Biochemist: The target, bacterial ribosome-binding factor A, offers a greasy helix and strands ringed by charges. How does a minibinder cover that surface while satisfying its polar edges?

Target: MASDKRVARVAEQIRKEIGQMLARGVISGLGFVTLVEVRLSRDLGLARLFVSIQGTPAERRKSMSRLVAGSKELRHLLAGRLLIRAVPELRIELDESLDRVESVTHLLAQLEQERQELEGDSPSEPVADPDGEPRED

Starting binder: NNYREQYRYFERLMQRFLKYYKRLTPELRQELVDIFQRYGRNFGDYSEDYEDEFRRFMRQVRRLD

Here is the predicted structure of the unmutated complex.
């Protein structure tokens, strides 16, 4: 079993390398796919790749199928980039967290549209929008 | 796969979040910010411009708090 520090380091390297491979288009026809997170098992044998896929449900299923079919090629390319003897198996998993962001913000946009229609054609700017100067944290 | 198109979608969500920030509860704000940070880290690896744009987004979030 590898240490937590080593597992995190290898997982981060996998995330960076696979993310670059996907961005460069090594698997054709993926549509809008983002690698969000990599979780690596403590024995370094399995890497779970959490991906976000944009599109209709049919487009998402197609992209997922292509990612799964291409995972062997990704693993092969990864073997040339990692300095470890046994490259983990890759498992593709769906991340739906951006869908939550879209759902929440879409609902707020709908409520604002309904408010604007009740108040007429001249939508007001948000009263509490303080934009004008950056703040340091 | 074109990361510019992926980033454009991400950017639209960030801007919509900023627009409606004050209407969210503090708990929901934090939940959505956590999501944006996970994705922003990945886009920052592609481009210094995306990293800088994400930093500006986070400054705007802090200003709204």
């Amino acid at each position: 079993m590898a240490s937590d520090k080593r597992v995190a380091r290898v997982a981060e390297q996998i995330r960076k390398e696979i993310g670059q491979m996907l961005a460069r288009g090594v698997i054709s026809g993926l549509g809008f796919v983002t690698l969000v997170e990599v979780r690596l098992s403590r024995d370094l044998g399995l890497a779970r790749l959490f991906v976000s896929i944009q599109g209709t449900p049919a487009e998402r299923r197609k992209s997922m199928s292509r990612l799964v079919a291409g995972s062997k090629e990704l693993r092969h390319l990864l073997a040339g980039r990692l300095l470890i003897r046994a490259v983990p198996e890759l498992r593709i998993e769906l991340d739906e967290s951006l869908d939550r962001v879209e759902s929440v913000t879409h609902l707020l946009a709908q409520l604002e549209q309904e408010r604007q229609e009740l108040e007429g054609d001249s939508p007001s700017e948000p009263v509490a929008d303080p934009d004008g100067e950056p703040r340091e944290d | 796969n074109n990361y510019r198109e992926q980033y454009r979608y991400f950017e639209r969500l960030m801007q919509r979040f900023l627009k409606y920030y004050k209407r969210l509860t503090p708990e929901l704000r934090q939940e959505l910010v956590d999501i944006f940070q996970r994705y922003g880290r990945n886009f920052g690896d592609y481009s210094e411009d995306y990293e800088d744009e994400f930093r500006r987004f986070m400054r705007q979030v802090r200003r709204l708090d």

Structural biologist: With two helices. The binder's first runs from target Phe32 along the helix bearing Leu98, Val101 and Leu108; its second lies on that helix and the strand around Val36. All structures and outcomes here are computed by structure prediction, not measured.

Biochemist: Is the Y9R+D45E mutant a weaker or stronger partner for the target?

Structural biologist: Much weaker, the prediction says. Originally, binder Tyr9 rests on target Gln54 and Leu98 and hydrogen-bonds to Glu102, while binder Asp45 pairs with target Arg15. The mutant cannot be placed reliably, so its contacts offer no explanation.

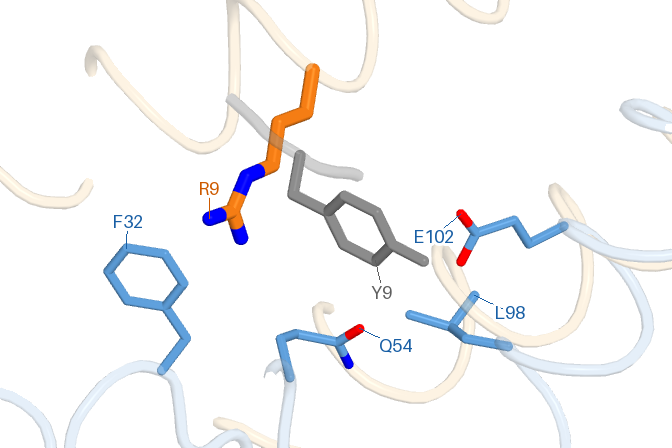
Y9R overlaid on the earlier pose near target Phe32, Gln54, Leu98 and Glu102, with the old side chain gray, the new orange and target residues blue. The close-ups each come from a single predicted structure, whose polar contacts are dashed; the text counts only contacts that most of the models share.

Biochemist: Is L13V+L28I+R38K+Y39F likely to harm binding?

Structural biologist: Yes, likely very harmful. Binder Val13 keeps only target Val101 of three neighbors, Ile28 leaves target Val104, and Lys38 loses the salt bridge to target Glu37. Binder Phe39 lacks the hydroxyl that bonded to target Ser52 and Asp95. Any of these losses could contribute.

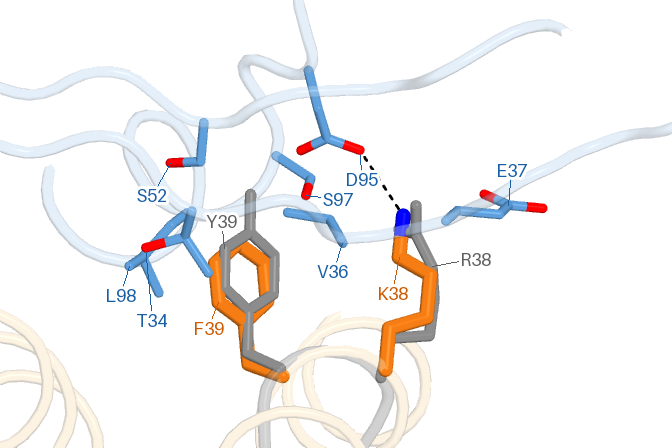
Y39F and R38K beside target Val36, Glu37, Ser52 and Asp95.

Biochemist: Would Y9R+R16E strengthen the binder's grip?

Structural biologist: Yes, the predicted grip strengthens, making this the incumbent. Binder Arg9 still lies against target Gln54 and Leu98 but adds salt bridges to Asp99 and Glu102, plausibly a good match for that acidic patch. Binder Glu16 touches target Thr105 without the former hydrogen bond. Arg9 also appears in the first mutant, so its companions evidently matter.

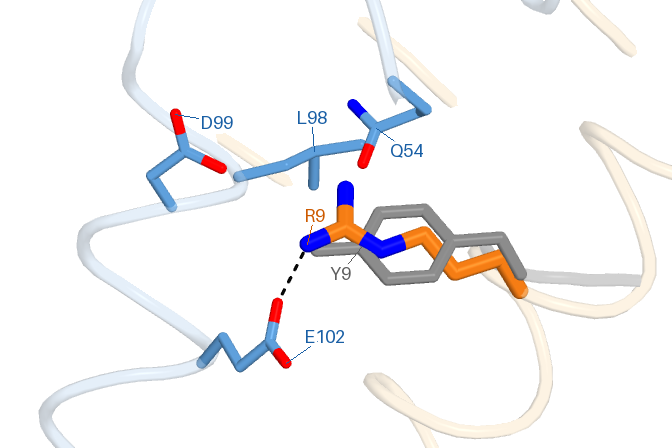
Y9R among target Gln54, Leu98, Asp99 and Glu102.

Biochemist: L32H+Y39H would impair recognition of the target. True?

Structural biologist: True, predicted recognition suffers severely. In the incumbent, binder Leu32 covers target Val101 and Val104, and Tyr39 bonds to target Ser52 and Asp95. No dependable arrangement emerges for the mutant, and neither histidine can be blamed individually.

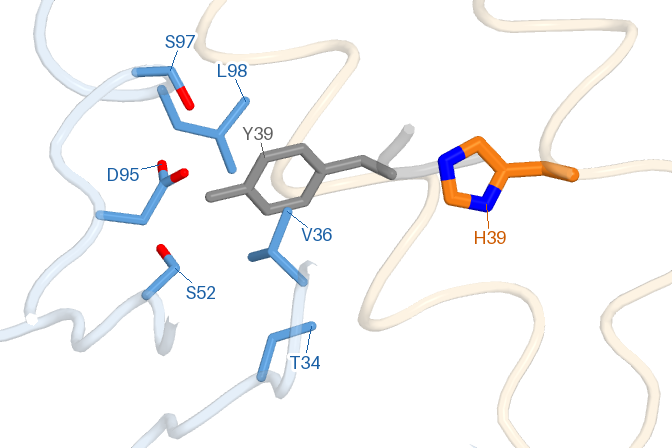
Y39H overlaid on the earlier pose near target Val36, Ser52, Asp95 and Leu98.

Biochemist: Does Q6S+R23Y+Y39T+D45Y make a weaker or stronger partner?

Structural biologist: Weaker, by prediction. Binder Ser6 retains only a hydrogen bond to target Thr34, Tyr23 gives up the salt bridge to target Glu112, and short Thr39 reaches only target Leu98. Binder Tyr45 bonds to target Glu12 and Arg15, apparently without making up the difference.

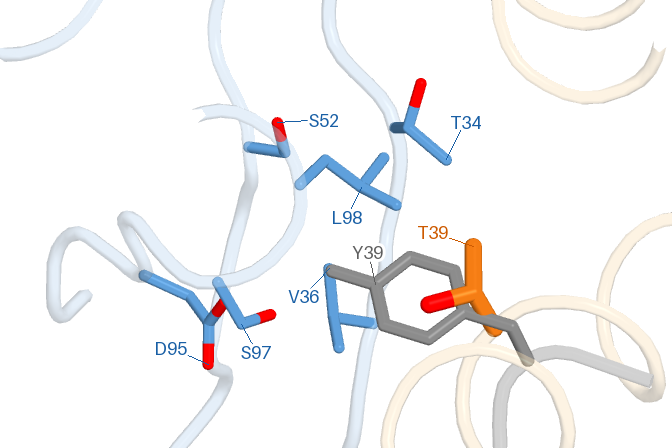
Y39T near target Val36, Ser52, Asp95 and Leu98.

Biochemist: Should L13I+Y39H+N42V+R56E be harmful?

Structural biologist: No, it is likely beneficial and becomes the incumbent. Binder His39 stays on target Val36 and Leu98 while switching its hydrogen bonding to Ser97. Binder Val42 trades hydrogen bonds for packing on target Thr34 and Val36, which may suit that strand. Binder Ile13 keeps the same neighbors, Glu56 has no lasting contact, and Tyr3 gains a bond to the backbone of target Gly19. The credit cannot be apportioned.

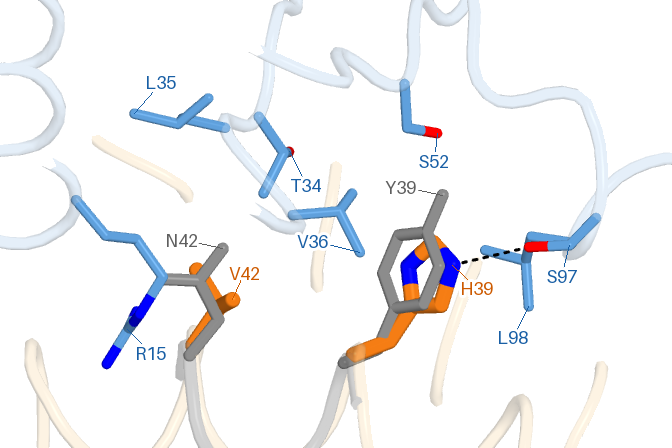
Y39H and N42V beside target Thr34, Val36, Ser97 and Leu98.

Biochemist: Would Q6A+Y20V tighten the hold?

Structural biologist: No, the modelled hold loosens. Binder Ala6 still touches target Phe32 but cannot bond to the Val33 backbone. Binder Tyr20 spans target Leu108, Ala109 and Glu112, whereas Val20 meets only Thr105 and Leu108. Both replacements may be too short.

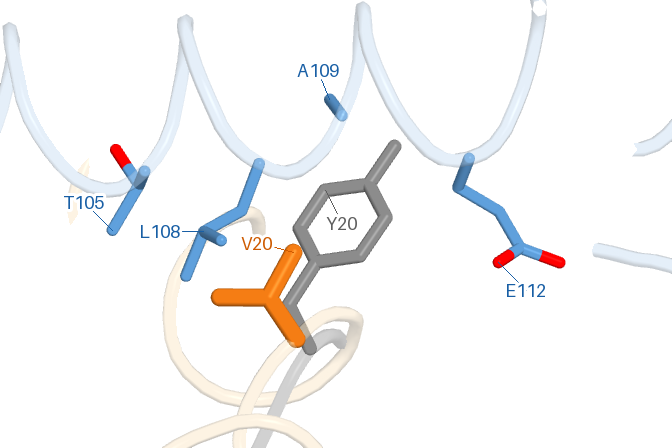
Y20V near target Thr105, Leu108, Ala109 and Glu112.

Biochemist: R29Q+L32H would impair recognition. True?

Structural biologist: Not true; predicted recognition stays about level, and the incumbent stands. Binder position 29 has no persistent contact either way, and His32 touches target Val101 as the leucine does. Histidines at binder 32 and 39 are tolerated together here, so their earlier failure seems to depend on the surrounding sequence.

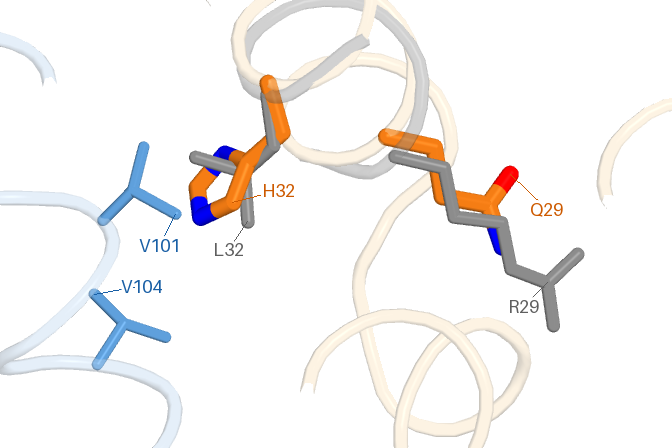
L32H and R29Q, with target Val101 and Val104.

Biochemist: Is the Q6F+D45A mutant weaker or stronger?

Structural biologist: Far weaker, as computed. Binder Phe6 spreads onto target Ser52 and Gln54 but forfeits the bond to the Val33 backbone, and nearby binder Tyr3 loses its contacts. Binder Ala45 abandons target Arg15. The added ring seemingly cannot repay the lost polar interactions.

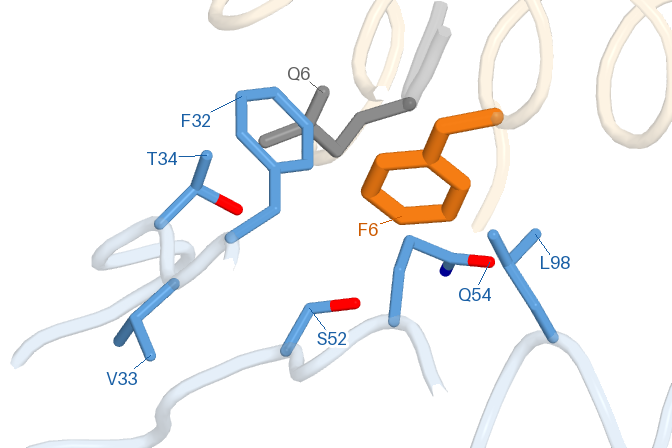
Q6F among target Phe32, Val33, Ser52 and Gln54.

Biochemist: Is R9M+L24M+R38G+H39R likely to hurt?

Structural biologist: Yes, likely badly, and the binder shifts position. Its neutral Met9 loses the salt bridges to target Asp99 and Glu102, while Arg39 bonds to target Ser52 instead of Ser97. Binder Met24 stays on target Leu108. Binder Gly38 removes only glancing contacts, though glycine may destabilize the helix.

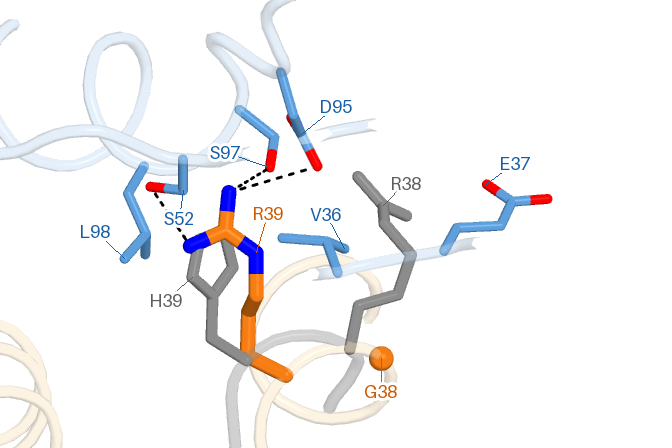
H39R and R38G near target Val36, Glu37, Ser52 and Ser97.

Biochemist: Would I13K+H39Y strengthen the grip?

Structural biologist: No, it is expected to weaken it. Binder Lys13 gains a salt bridge to target Glu102 but leaves Val101. Binder Tyr39 recovers its bonds to target Ser52 and Asp95 at the expense of Ser97, while binder Tyr3 and Gln6 lose their bonds to the target backbone. New charge pairing evidently guarantees nothing.

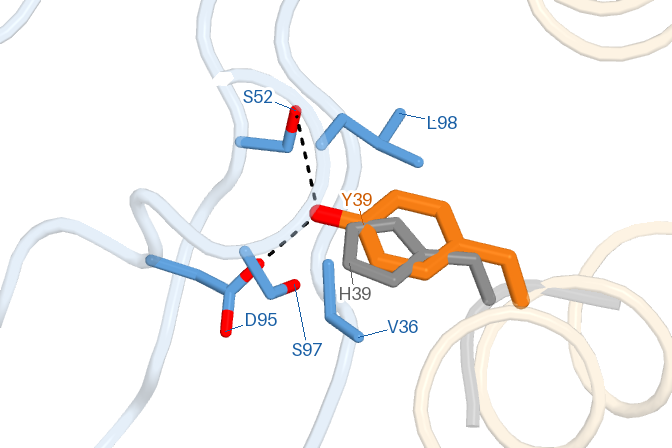
H39Y beside target Ser52, Asp95, Ser97 and Leu98.

Biochemist: Q6L+H39S would impair recognition. True?

Structural biologist: True, and sharply, in the prediction. With no credible placement, I can only reason from chemistry: binder Leu6 cannot replace glutamine's bond to the target Val33 backbone, and Ser39 is probably too small to cover target Val36 and Leu98.

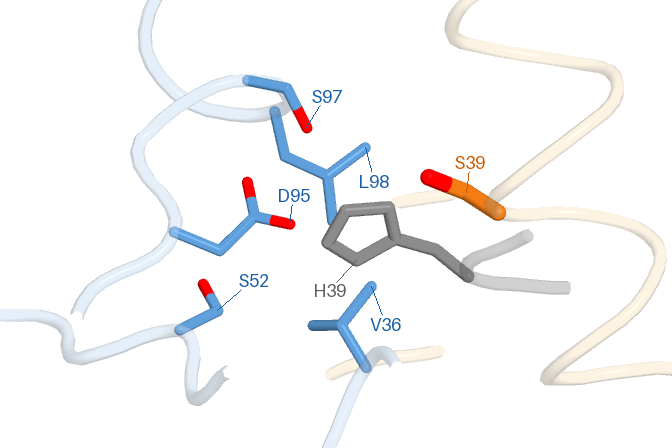
H39S near target Val36, Ser97 and Leu98.

Biochemist: Is I13N+D45S a weaker or stronger partner?

Structural biologist: Stronger, the model suggests, so it takes over as incumbent. Binder Asn13 leaves target Leu98 but keeps Val101 and adds a hydrogen bond to Glu102. Binder Ser45 holds target Arg15 by a hydrogen bond instead of a salt bridge, removing a negative charge from beside target Glu12. Small, neutral polar groups may suit these edges, though neither mutation is isolated.

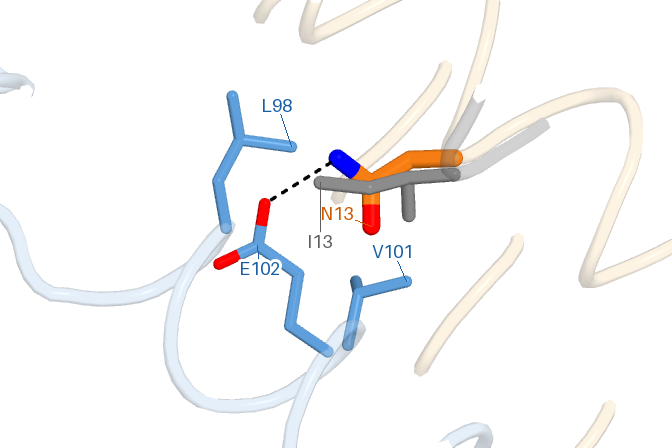
I13N beside target Leu98, Val101 and Glu102.

Biochemist: Is Y20F+L28M likely to be harmful?

Structural biologist: Yes, likely very harmful. Yet binder Phe20 still lies on target Leu108 and Ala109, and Met28 on target Val104, just as before. The contacts leave this drop unexplained.

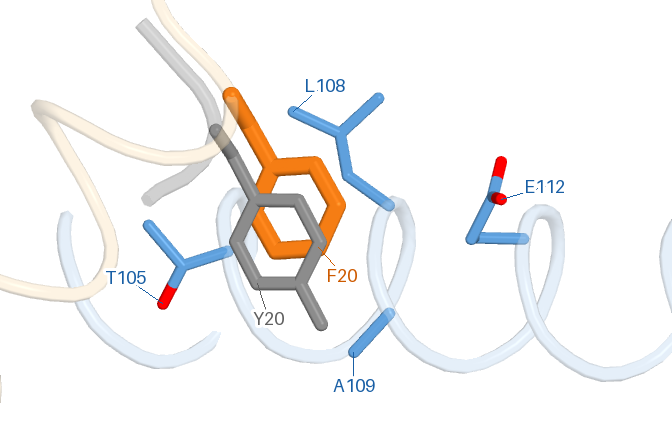
Y20F near target Thr105, Leu108, Ala109 and Glu112.

Biochemist: Would R9Y+H39Y improve the grip?

Structural biologist: No, the computed grip weakens. Binder Tyr9 offers target Asp99 and Glu102 hydrogen bonds in place of salt bridges, and binder Asn13 moves its bond to that glutamate's backbone. Binder Tyr39 again exchanges target Ser97 for Ser52 and Asp95. The result suggests that arginine and histidine are the better pair here.

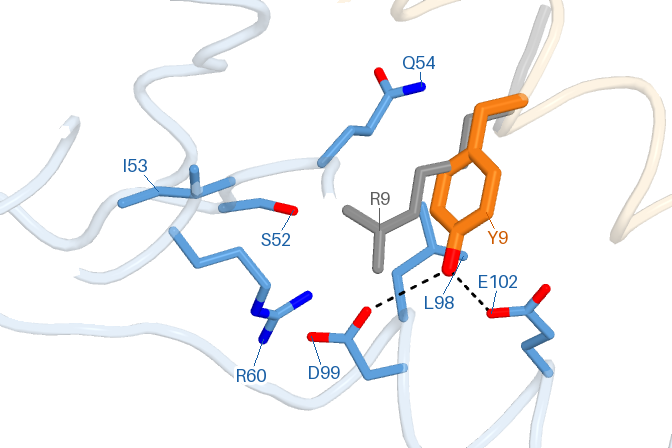
R9Y among target Gln54, Leu98, Asp99 and Glu102.

Biochemist: N2Q+E5R+Y20Q+Y46F would impair recognition. True?

Structural biologist: True, predicted recognition falls steeply. Binder Gln2 picks up target Phe32 as Arg5 lets it go, Gln20 loses target Ala109, and Phe46 moves from target Gly19 to Thr34. Binder Tyr3 and Gln6 also lose their bonds to the target backbone, so the damage may be spread widely.

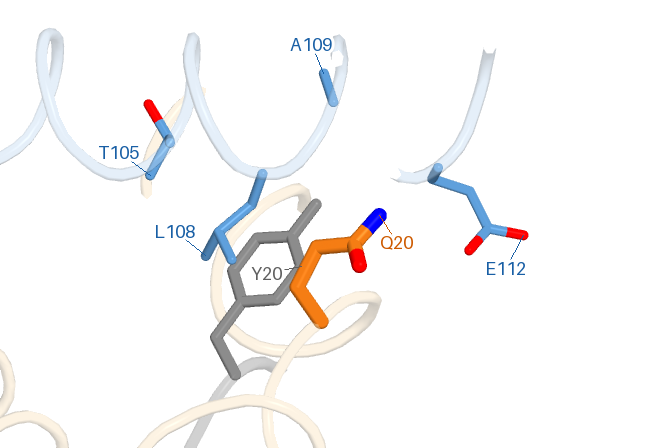
Y20Q near target Thr105, Leu108, Ala109 and Glu112.

Biochemist: Which design is best overall?

Structural biologist: The incumbent carrying Y9R+L13N+R16E+Y39H+N42V+D45S+R56E relative to the start. It is predicted to bind far better than the starting binder, with a confidently modelled interface.

Final binder: NNYREQYRRFERNMQEFLKYYKRLTPELRQELVDIFQRHGRVFGSYSEDYEDEFREFMRQVRRLD

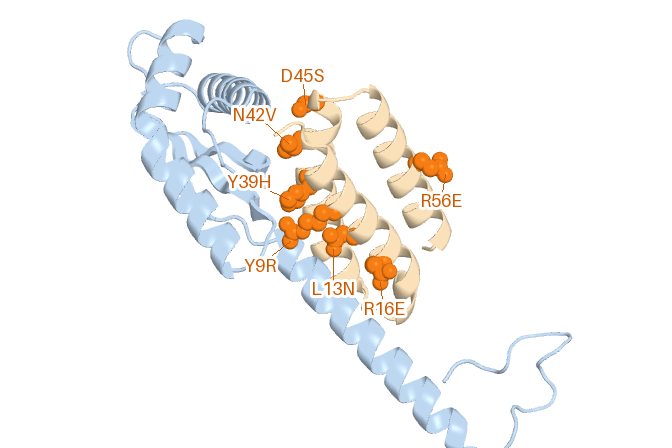
The final complex, with the target pale blue, the binder pale orange and side chains that differ from the start as orange spheres.

Biochemist: What does this target want from a binder?

Structural biologist: The predictions favor a nonpolar center with well-matched polar edges. Binder Leu24, Leu28, Leu32, Ile35 and Phe36 cover the target's Val101, Val104 and Leu108, with Tyr20 over Leu108 and Ala109, although position 32 tolerates histidine. Binder His39 and Val42 cover target Val36, the histidine also bonding to Ser97.

Around that center, they favor a cation at binder 9 for target Asp99 and Glu102, a short amide at 13 for Glu102, and a small hydroxyl at 45 for Arg15. Binder Tyr3 and Gln6 supply bonds to the target backbone, while Arg23 and Glu31 pair with target Glu112 and Arg100.

They disfavor mutants that replace binder Gln6 or Tyr20, remove the charge of Arg9, or put a small side chain at 39. Every mutant combines several mutations, so these preferences remain inferences about individual positions.